The target is a DUF6894 domain-containing protein from Rhizobiaceae.

Target sequence: MPHFYFNLVDHEGFSGGEEAYAFPDVATALVEAEIVLAEMALDGLPQGPLGRLEVEVLDEARVCVGKVSLELRRQIFP

Starting nanobody, numbered sequentially: QVQLVETGGGLVQPGGSLRLSCTASGFLFSYRRMTWYRQAPGKQRELVAVINASGNRTNYTDSVRGRFTISRDNTKNMVYLQMNSLKPEDTAVYYCNVALYDSWGQGTQVTVSS

Predicted structure:
Amino acid sequence: MPHFYFNLVDHEGFSGGEEAYAFPDVATALVEAEIVLAEMALDGLPQGPLGRLEVEVLDEARVCVGKVSLELRRQIFP
Amino acid sequence: QVQLVETGGGLVQPGGSLRLSCTASGFLFSYRRMTWYRQAPGKQRELVAVINASGNRTNYTDSVRGRFTISRDNTKNMVYLQMNSLKPEDTAVYYCNVALYDSWGQGTQVTVSS
């Protein structure tokens, strides 16, 4: 079963990436990344210039094979 | 794939203390909130405590607030429940859980009686 690494990016910087997790394919690993992204958003919505939340999925060679992200856009109309 | 193993239960007198442990594997533990539940015989499973991924935000059901403390160690993939001032109504099987996998351990029995 292939292994994947998950790099997390939020308004405070980078985290994760040290542990590998087994999933049958990239599509399944991306679903897990989406769940993790939702949990990150519950802890704090993205705001400002660094207000993007992102999870990168890497294969065993540390090559990025997928990415999921959330961005909050707020617009105030005059 | 998801595995949750609860330990630390036992028989204790009213007013006593127990510390429950949960070992978790098969998911990105450090990035997921964790929950303790309990189920007494003939009752529905009820939420006891919840802790966020980083461990800095917690919440409790009213009947245990001030007596129970949930904590976690992300380096060991463990979550804990410190139970103080135990009462007979705390008697139940205790389970840790992570949402969205429908996966449960065997639980650990806590019995509070004189």

All structures and binding effects described here are predicted by computation, not measured.

## Step 1: position 100

L100Y, in CDR3, leaves the ranking essentially unchanged. Neither version has a reliably modelled binding position, so no contacts can be compared. The starting design remains the reference, meaning the best design so far.

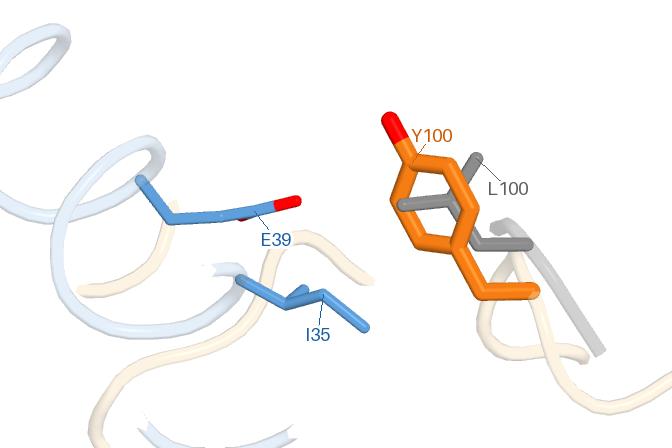
L100Y near target I35 and E39, with the old side chain gray, the new one orange and target residues blue. Each close-up shows one of several predicted models, with close polar atoms joined by dashes; the discussion ignores those that don't recur across predictions.

## Step 2: positions 31, 32 and 101

Y31F and R32K in CDR1, with Y101F in CDR3, rank lower. All are conservative, removing hydroxyls or exchanging one positive group for another. The placement is still uncertain, so contacts cannot explain the decline.

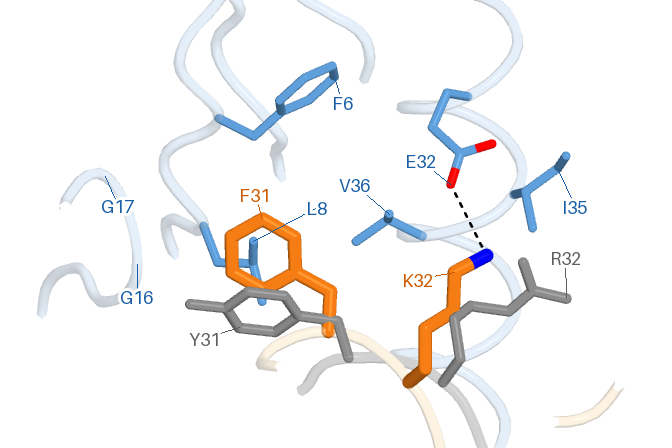
Y31F and R32K with target residues including F6, L8, E32 and V36.

## Step 3: positions 28 and 33

The CDR1 pair L28W and R33D is predicted to improve binding and becomes the reference. A well-defined complex now appears. Binder W28 lies against target F6, N7, L8, Y21, V36 and V55, a largely hydrophobic patch suited to its ring, and forms a backbone hydrogen bond with target E32. Binder D33 forms one with target E39, although its charge sits close to the similarly negative E39 and D43. The contributions of the two mutations cannot be separated.

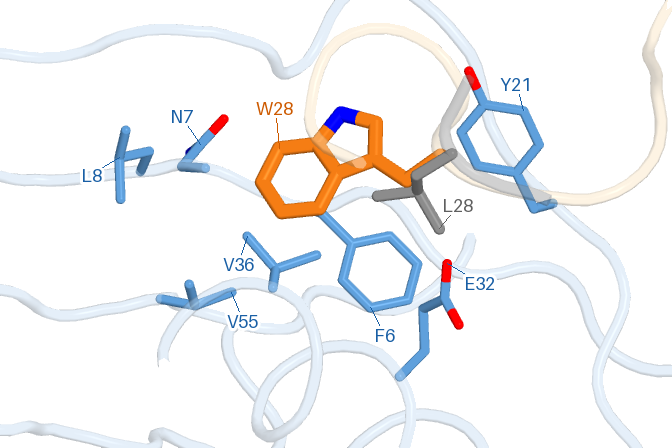
L28W with target residues including F6, L8, Y21 and V36.

## Step 4: position 57

With R57H in CDR2, predicted binding is weaker. Binder R57 forms a salt bridge with target D43 and a hydrogen bond to its backbone, whereas the variant has no dependable placement. Histidine, shorter and mostly neutral, probably cannot take over these interactions.

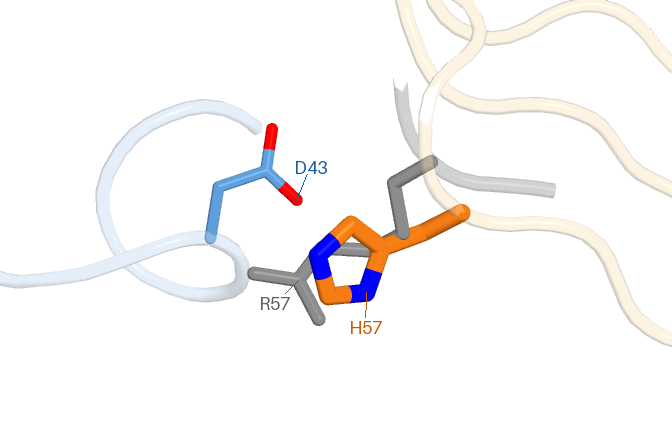
R57H beside target D43.

## Step 5: position 32

R32F ranks far lower. Binder R32 lies along target helix residues E32, I35, V36 and E39, forming salt bridges with both glutamates. Phenylalanine offers hydrophobic surface but no charge, which may explain why the complex is no longer well defined.

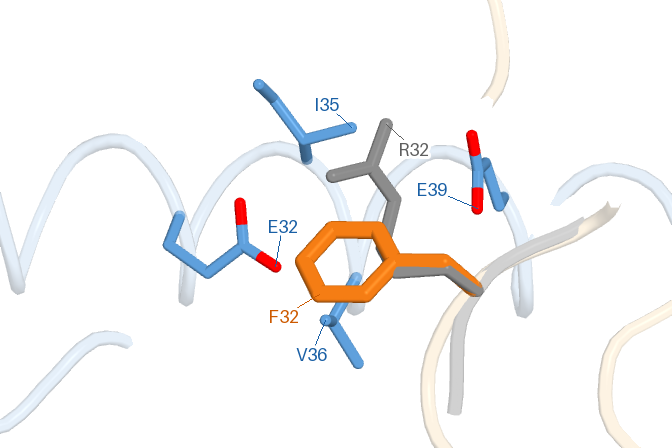
R32F laid onto the reference complex, with target E32, I35, V36 and E39.

## Step 6: position 27

F27D, in CDR1, is expected to be a much weaker binder. Binder F27 only grazes target Y21 and E32, so direct contacts hardly explain why the placement becomes uncertain. The ring may support the loop's shape, and aspartate may also be repelled by the acidic target.

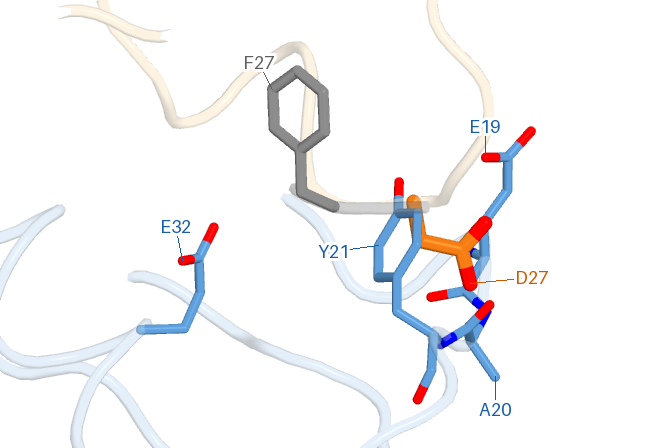
F27D laid onto the reference complex, with target E19, A20, Y21 and E32.

## Step 7: positions 27, 52 and 99

F27G, N52H and A99G, spread across the CDRs, are together far inferior by the score. In the reference, binder N52 hydrogen-bonds to target D43, while binder F27 and A99 make only marginal contact, A99 with target E39. The variant cannot be placed reliably. Either a disrupted hydrogen bond or added flexibility from the glycines could contribute.

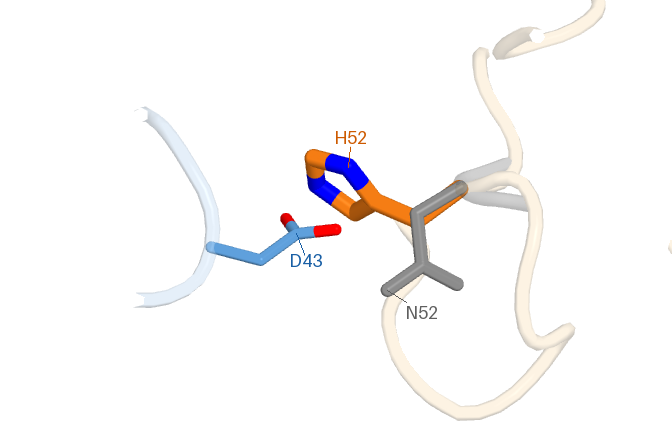
N52H laid onto the reference complex, beside target D43.

## Step 8: positions 32, 33 and 52

R32M, D33S and N52Q are predicted to impair binding severely. No clear binding position remains. Methionine cannot form the salt bridges of binder R32, a plausible cause given step 5, but the residues contacting target E39 and D43 from positions 33 and 52 change too.

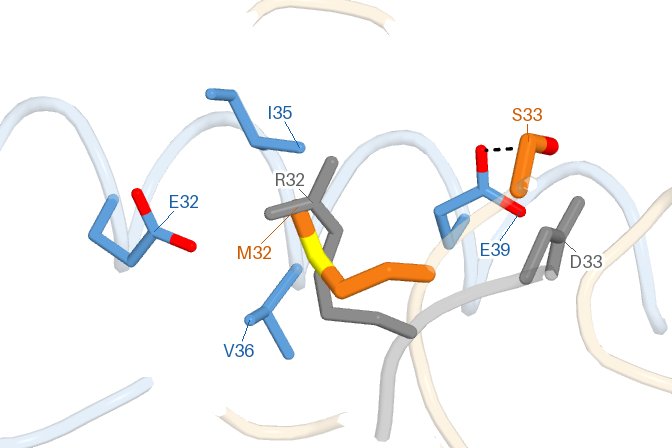
R32M and D33S with target E32, I35, V36 and E39.

## Step 9: position 100

L100Y, now made on the step 3 design, ranks far higher and is carried forward. Leucine touches only target I35, whereas tyrosine also reaches V31. Binder W28 gains packing against target E32, and binder Y101 against F23 and E32. The larger ring probably covers the helix's hydrophobic face better. Its lack of effect in step 1 suggests that the benefit needs an already settled interface.

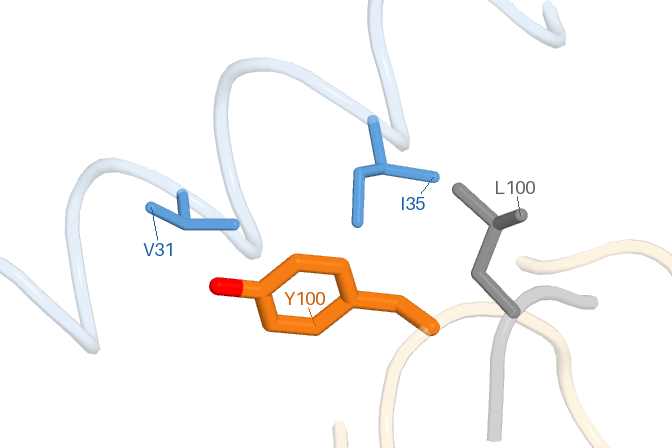
L100Y beside target V31 and I35.

## Step 10: positions 28, 54 and 58

W28L, with S54K and T58I in CDR2, gives stronger predicted binding and a new reference. Binder S54 has no persistent contact, but K54 forms salt bridges with target loop residues D10 and E12, a plausible source of the gain. Position 58 makes no lasting contact as either residue.

The restored L28 gives up target N7, L8 and V55 but keeps F6, Y21, E32 and V36 and adds F23, so tryptophan is dispensable here. Binder Y31 gains a hydrogen bond to the backbone of target G16, and binder R57 meets L42. Binder Y101 leaves target F23, and binder D33 is no longer close to D43. No mutation can be credited alone.

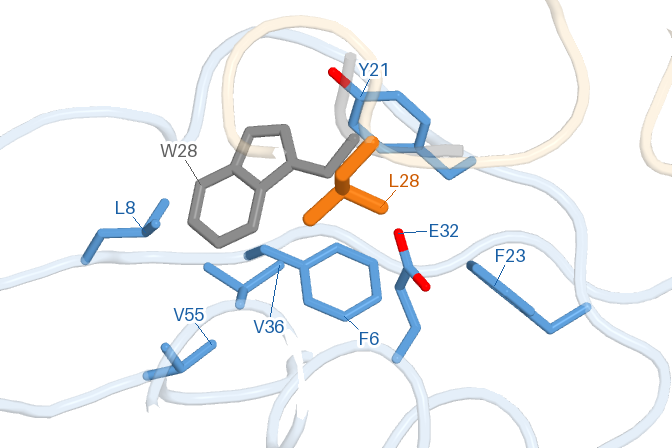
W28L with target residues including F6, Y21, F23 and V36.

## Step 11: positions 28, 33 and 101

L28V, D33Q and Y101H rank far lower. On the binder, the shorter V28 misses target V36, and H101 loses tyrosine's hydrogen bond and packing with target E32. Q33 removes the charge conflict with target E39 but also the packing against it. Binder Y31, R32 and R57 lose interactions too, suggesting a broadly looser interface.

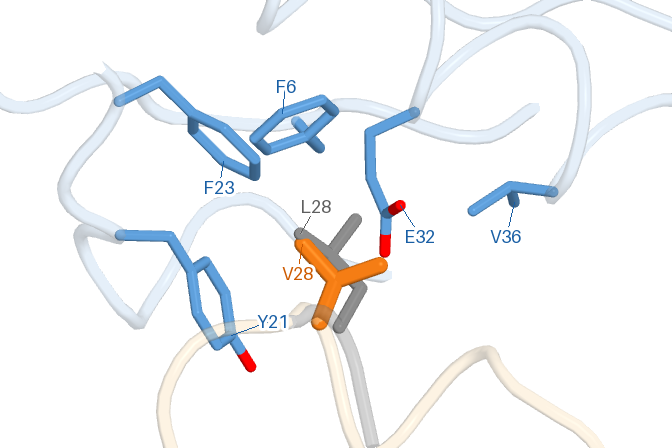
L28V with target F6, Y21, F23, E32 and V36.

## Step 12: position 27

F27I is inferior by the score. Isoleucine packs against target E32 more firmly than phenylalanine does, yet binder Y100 loses target V31 and binder Y101 loses its packing on E32. As in steps 6 and 7, the ring may help organize the binding loops.

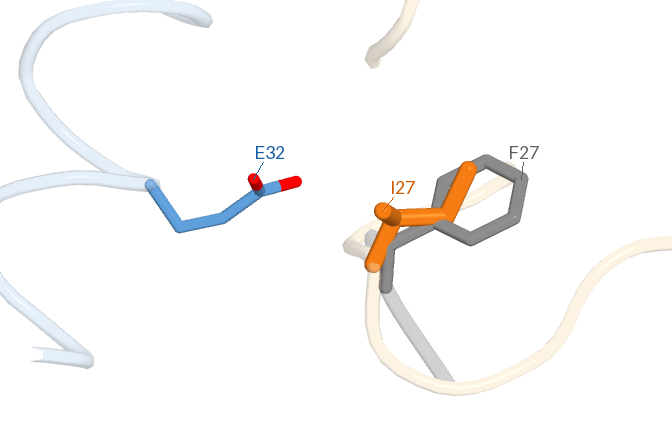
F27I beside target E32.

## Step 13: positions 32 and 33

With R32A and D33N, predicted binding is much weaker. The binder's placement is again uncertain. Asparagine removes a negative charge near target E39, but any benefit is probably outweighed by losing arginine's salt bridges and packing.

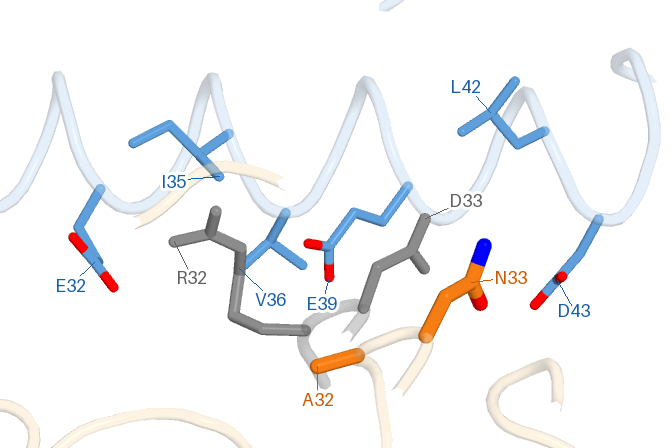
R32A and D33N with target residues including E32, V36, E39 and D43.

## Step 14: positions 28 and 33

L28I with D33S is expected to be a far weaker binder. Binder I28 loses target F23, and binder S33 trades packing on E39 for an additional hydrogen bond to it. Binder R32 loses its packing on target E32 and E39, while binder Y31 switches its hydrogen bond from G16 to S15. Relieving the charge conflict apparently does not compensate.

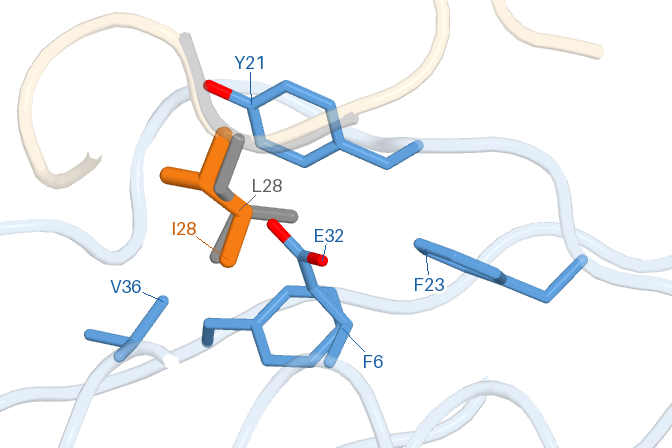
L28I with target F6, Y21, F23, E32 and V36.

## Step 15: positions 28 and 31

L28I with Y31F ranks lower. Binder I28 this time misses target V36. Binder F31 adds packing on target F6 and G16 but lacks the hydroxyl to hydrogen-bond with the G16 backbone. Binder R32 and Y101 also lose packing on target E32. Either mutation could be responsible.

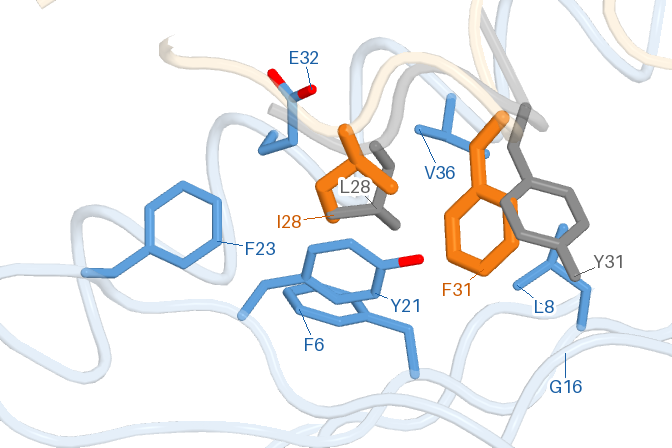
L28I and Y31F with target residues including F6, L8, G16 and V36.

## Step 16: position 100

Y100R is predicted to impair binding. Arginine keeps contact with target I35 but loses V31, and binder R32 no longer packs on target E32. Although the target is acidic, this spot seems to prefer a broad ring to a positive charge.

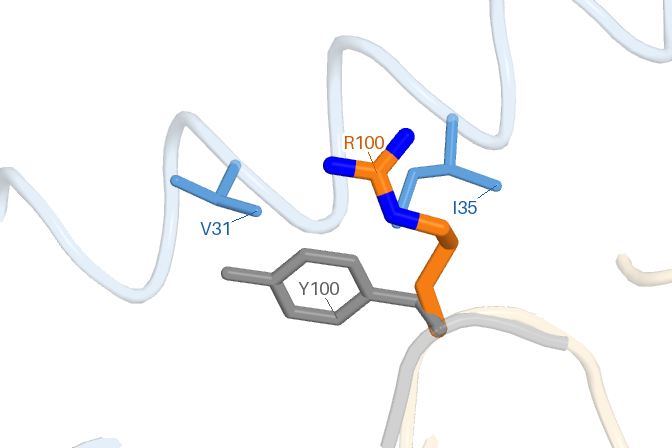
Y100R beside target V31 and I35.

## What the predictions favor

The best design is that of step 10, which carries R33D, S54K, T58I and L100Y and ranks far higher than the start.

Final sequence: QVQLVETGGGLVQPGGSLRLSCTASGFLFSYRDMTWYRQAPGKQRELVAVINAKGNRINYTDSVRGRFTISRDNTKNMVYLQMNSLKPEDTAVYYCNVAYYDSWGQGTQVTVSS

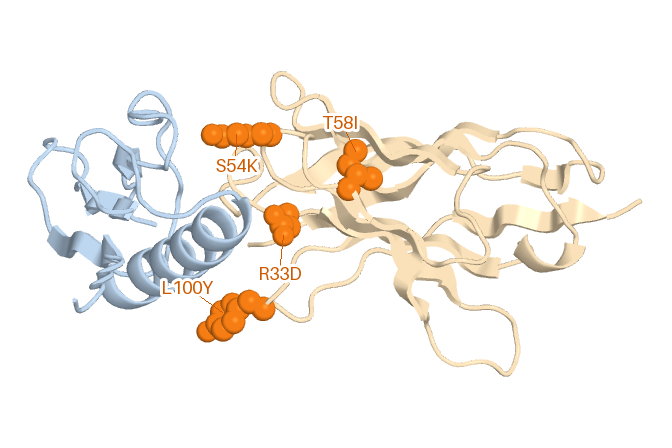
The final complex, with the target pale blue, the binder pale orange and side chains differing from the start as orange spheres.

The predictions favor positive side chains facing the target's acidic groups: binder R32 at E32 and E39, R57 at D43, and probably K54 at D10 and E12. Binder N52 adds a hydrogen bond to target D43.

They also favor hydrophobic coverage, with leucine or tryptophan at binder position 28 against target F6, Y21 and V36, and tyrosine at 100 against V31 and I35. Binder Y31 and Y101 combine packing with hydrogen bonds to target G16 and E32, respectively.

The changes to avoid are replacing binder R32, R57 or the barely contacting F27, and probably placing valine or isoleucine at 28. Binder D33 is best kept despite its acidic neighbors: every design replacing it ranks far lower, although it is never changed alone.